Client: The target is a DUF952 domain-containing protein: MTAGPVIVHVIGRDEWAAVADVLAPASLEVEGFVHCADPDQVAGVIERYYADRDDLLLLQIDVGRVEAPIVREDTTGRGEAFPHVYGPIPRAAVVDVTPA
The starting minibinder is: SEEEFYRRQLEWLIGVREKLVEEYKKAVKEDEEAYEELGEPVEEPAREIEEVKRLLKKGGDAKELLERFIEKRGDFLRDIYAFDREVLGIDLLP

Consultant: All structures and outcomes here are computed predictions, untested by experiment.

Client: How does the binder variant E2D+I70E rank against the starting design?

Consultant: Far below it in predicted binding. Binder I70, on helix 4, rests against target P69, V71 and Y86, while binder E2, on helix 1, only grazes target E67. The variant cannot be placed reliably. A charge on that hydrophobic patch is the likelier cause, though the replacements are not separated.

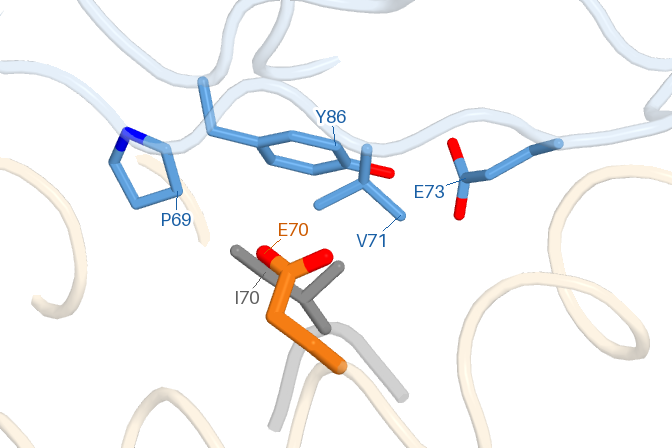
I70E overlaid on the earlier pose beside target P69, V71, E73 and Y86, with the old side chain gray, the new one orange and target residues blue. In every panel, a dashed line is a polar contact in that particular model; the text goes by what most predictions agree on, which may be fewer bonds.

Client: With R78K+P94K, does the binder become less sticky?

Consultant: Yes, it is predicted to be less sticky. Binder R78, on helix 4, touches target T75, which lysine does not. The binder's terminal P94 lies against target Y49 and F82 and hydrogen-bonds through its backbone to H84; K94 merely brushes target S27. Either replacement could be responsible.

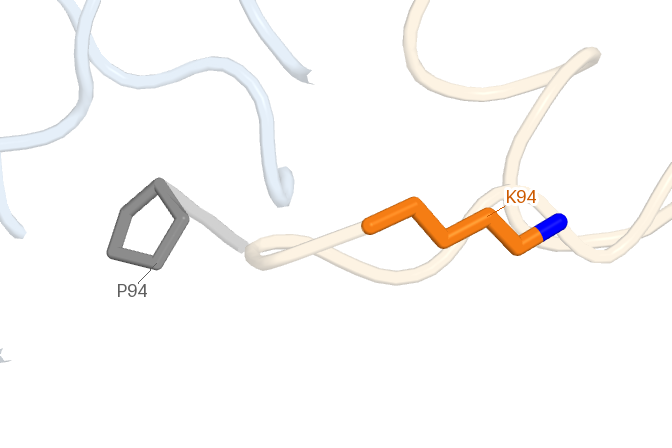
P94K, with the old binder overlaid on the new pose.

Client: If the binder carries L13I+L93Y, does binding get stronger?

Consultant: No, it is expected to weaken greatly. Binder L13, on helix 1, meets target Y86, and binder L93, in the tail loop, nestles among target H35, Y49 and Y50. No dependable arrangement emerges for the variant. Either site may need leucine's particular size and shape.

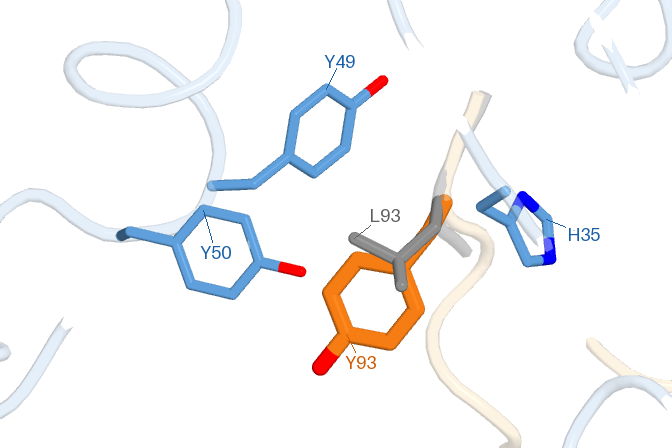
L93Y with target H35, Y49 and Y50.

Client: Does Q9Y leave binding intact?

Consultant: No, it severely impairs predicted binding. Binder Q9, on helix 1, skims target loop residues Y86, G87 and P88. With tyrosine the binder's placement becomes uncertain, perhaps because the ring needs too much room.

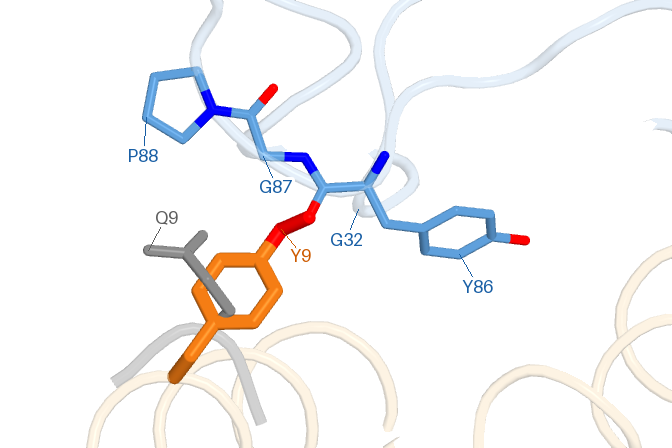
Q9Y with target G32, Y86, G87 and P88.

Client: Does D91E improve affinity?

Consultant: No, modelled affinity drops. In the binder's tail, D91 forms salt bridges with target R48 and R78. Glutamate keeps only the latter, and binder L92 loses its backbone hydrogen bond to target Y49. The charge is unchanged, so the extra length probably fits poorly.

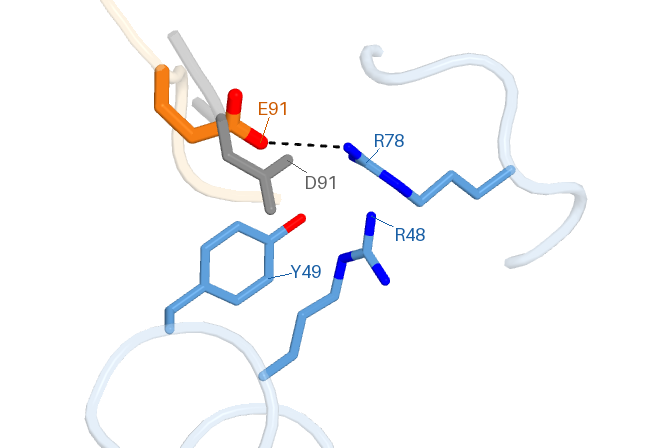
D91E with target R48, Y49 and R78.

Client: Comment on whether F5R favours or disfavours binding.

Consultant: It disfavours predicted binding. Binder F5, on helix 1, lies across target E67 and A68. Arginine hardly reaches E67, and binder Y6 slips off target P69. The ring's flat surface seems more useful than a complementary charge.

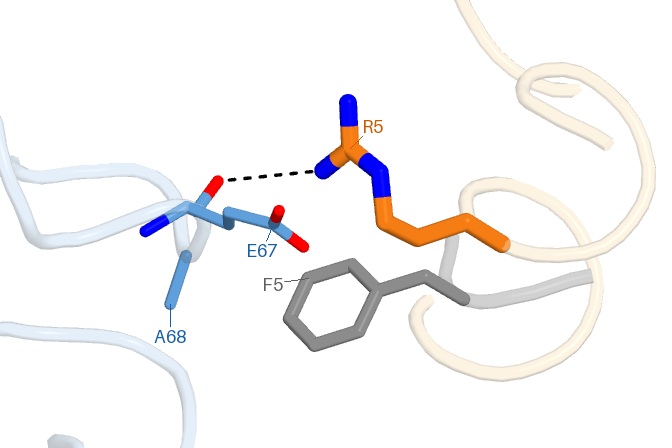
F5R with target E67 and A68.

Client: Where does R73H rank against the starting design?

Consultant: Far above it in predicted binding, so it becomes the working design. Binder R73, on helix 4, forms a salt bridge with target E73. Histidine instead hydrogen-bonds to the backbone of target E31 and sits against F33 and Y86. A compact polar ring apparently suits these aromatic neighbours better than a long, flexible cation.

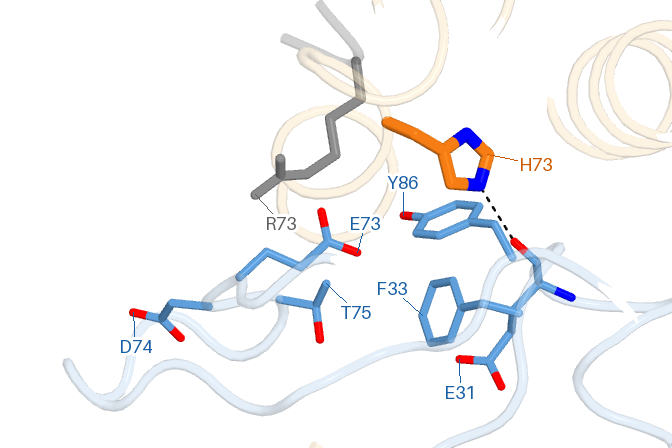
R73H with target E31, F33, E73 and Y86.

Client: Does adding F5Y+V16I make the binder less sticky?

Consultant: Yes, much less sticky, as modelled. Binder Y5 loses phenylalanine's hold on target E67 and A68. Further along helix 1, binder position 16 trades target E31 for Y86 while staying against G32. The whole binder shifts, carrying its W12 from target L28 and E29 to E67 and A68. Added bulk at either position might cause this.

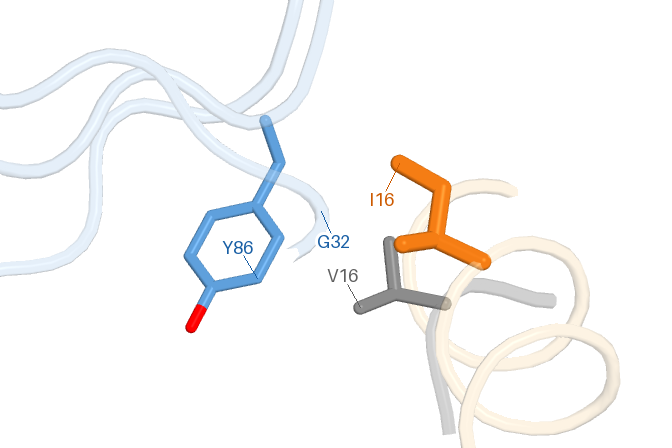
V16I with target G32 and Y86, the old binder overlaid on the new pose.

Client: With W12H+K19R, does binding get stronger?

Consultant: Yes, it is predicted to strengthen, and both helix 1 replacements join R73H in the working design. Binder H12 keeps tryptophan's hydrogen bond to the backbone of target L28 but sheds its packing against L28 and E29. Binder K19 has no lasting contact, whereas R19 hydrogen-bonds to the backbone of target E29 and V30 and leans on V30. Arginine is well suited to backbone carbonyls, but this comparison cannot divide the credit.

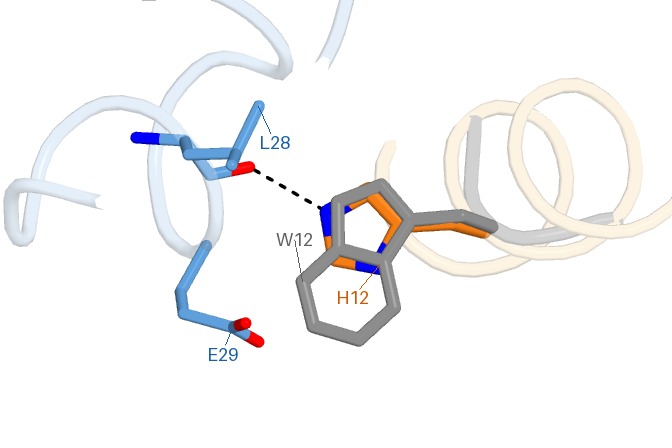
W12H with target L28 and E29.

Client: Does Y81N leave binding intact?

Consultant: No, it impairs computed binding. In the working design, Y81 on helix 4 has no persistent target partner. Asparagine gains a hydrogen bond to the backbone of target T75, so the contacts do not explain the decline.

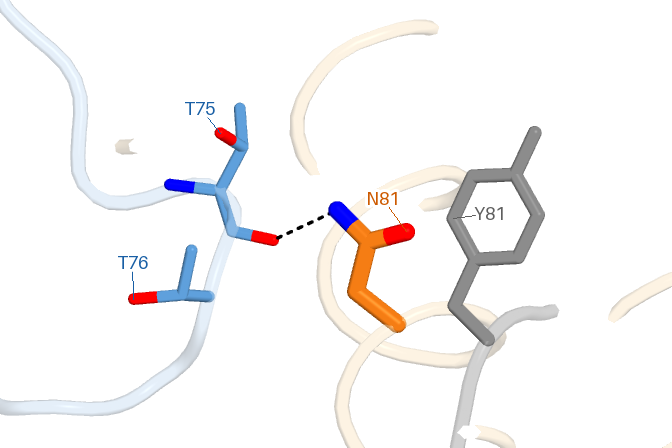
Y81N with target T75 and T76.

Client: Tell me whether H12W improves affinity.

Consultant: No, predicted affinity drops sharply. Tryptophan touches target L28 but lacks histidine's hydrogen bond to its backbone, and binder Y6 loses target E67 and P69. This isolates position 12: with binder R19 present, histidine is preferred, possibly because the smaller ring positions that bond more easily.

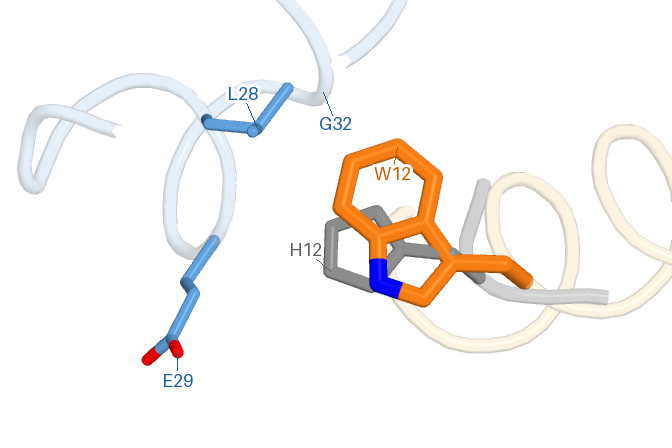
H12W with target L28, E29 and G32.

Client: Does F5K favour or disfavour binding?

Consultant: It disfavours modelled binding. Lysine exchanges the ring's packing against target E67 and A68 for a salt bridge with E67. Binder Y6 loses its hydrogen bond to that residue's backbone, and binder Y6 and L66 both leave target P69. The ion pair apparently cannot repay those losses.

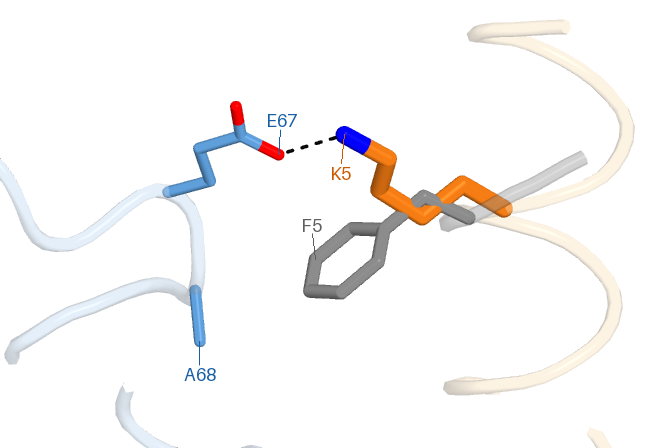
F5K with target E67 and A68.

Client: How does F5R+A82I rank against the working design?

Consultant: Below it in predicted binding. Binder R5 makes a salt bridge with target E67 and hydrogen-bonds to its backbone, but gives up A68, and binder Y6 and L66 suffer the same losses as with lysine. Binder position 82, on helix 4, has no stable contact either way. The earlier F5R result points to arginine as the likely cause.

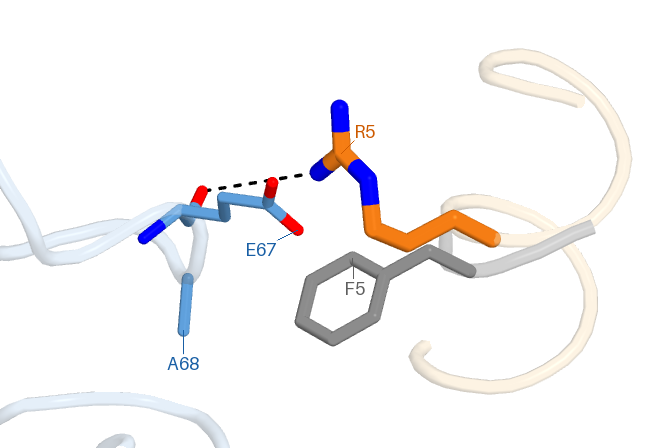
F5R with target E67 and A68.

Client: Does Q9Y make the current working design less sticky?

Consultant: Yes, it is predicted to be far less sticky. Where glutamine skims the loop, tyrosine presses against target Y86 and G87, while binder F5 and Y6 lose their contacts with target E67. The ring may wedge that end of helix 1 away.

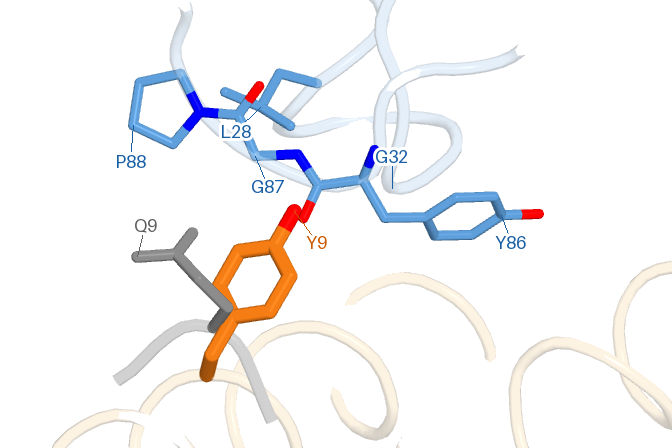
Q9Y with target L28, G32, Y86, G87 and P88.

Client: If the binder carries Q9Y+A82I, does binding get stronger?

Consultant: No, computed binding weakens greatly. Binder Y9 lies closely against target Y86, G87 and P88, and binder I82 just reaches target T76 and G77. Binder Y6 loses target E67 and P69, and binder H73 loses target F33. Since Q9Y alone does badly, tyrosine probably dominates.

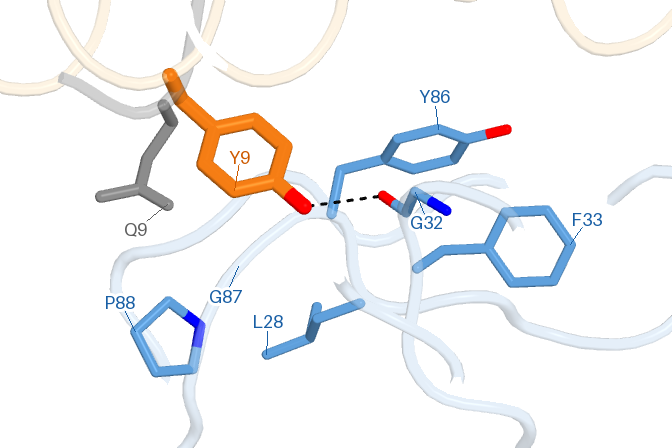
Q9Y with target F33, Y86, G87 and P88.

Client: Does D91E+L92Q leave binding intact?

Consultant: No, it impairs predicted binding. Binder E91 keeps the salt bridge with target R78 but loses R48 and aspartate's hydrogen bond to Y49. Binder Q92 makes only glancing contacts, without L92's backbone hydrogen bond to target Y49. This resembles D91E alone, so glutamine's share is unclear.

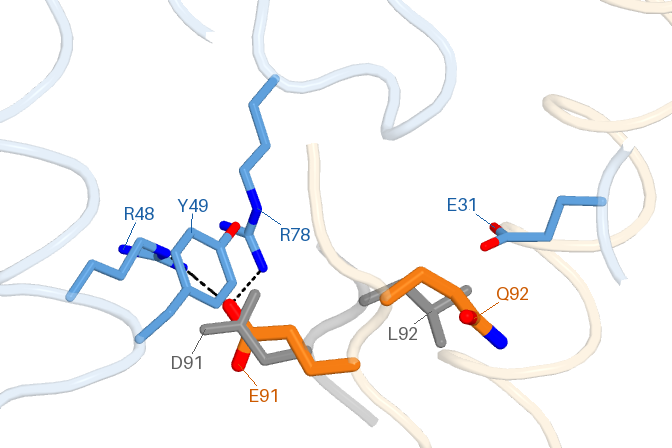
D91E+L92Q with target E31, R48, Y49 and R78.

Client: Which design is best overall?

Consultant: W12H+K19R+R73H, which ranks far above the start in predicted binding and has a confidently modelled interface. Its sequence is: SEEEFYRRQLEHLIGVRERLVEEYKKAVKEDEEAYEELGEPVEEPAREIEEVKRLLKKGGDAKELLERFIEKHGDFLRDIYAFDREVLGIDLLP

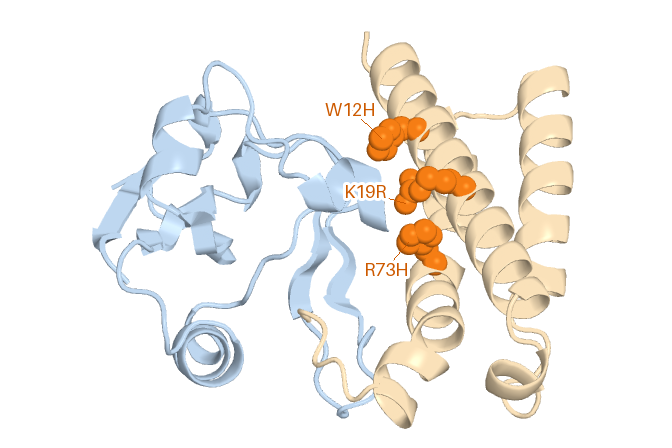
The final complex, with the target pale blue, the binder pale orange and the side chains changed by W12H+K19R+R73H as orange spheres.

Client: What does this target want from a binder?

Consultant: The predictions favour snug packing combined with hydrogen bonds to the target's backbone from L28 to E31. Compact histidines at binder positions 12 and 73 supply such bonds, with H73 also meeting target F33 and Y86. Binder R19 bonds there too, though its own benefit is unproven.

They also favour keeping binder F5 against target E67 and A68, and the short acid D91 between target R48 and R78. Nonpolar binder L13, I70, L93 and P94 appear worth preserving, although that evidence comes from paired replacements.

The predictions argue against tyrosine at binder position 9, positive charge at 5, tryptophan at 12 alongside R19, asparagine at 81, glutamate at 91 and probably an acid at 70. A new contact is not enough in itself, especially when neighbouring residues lose theirs.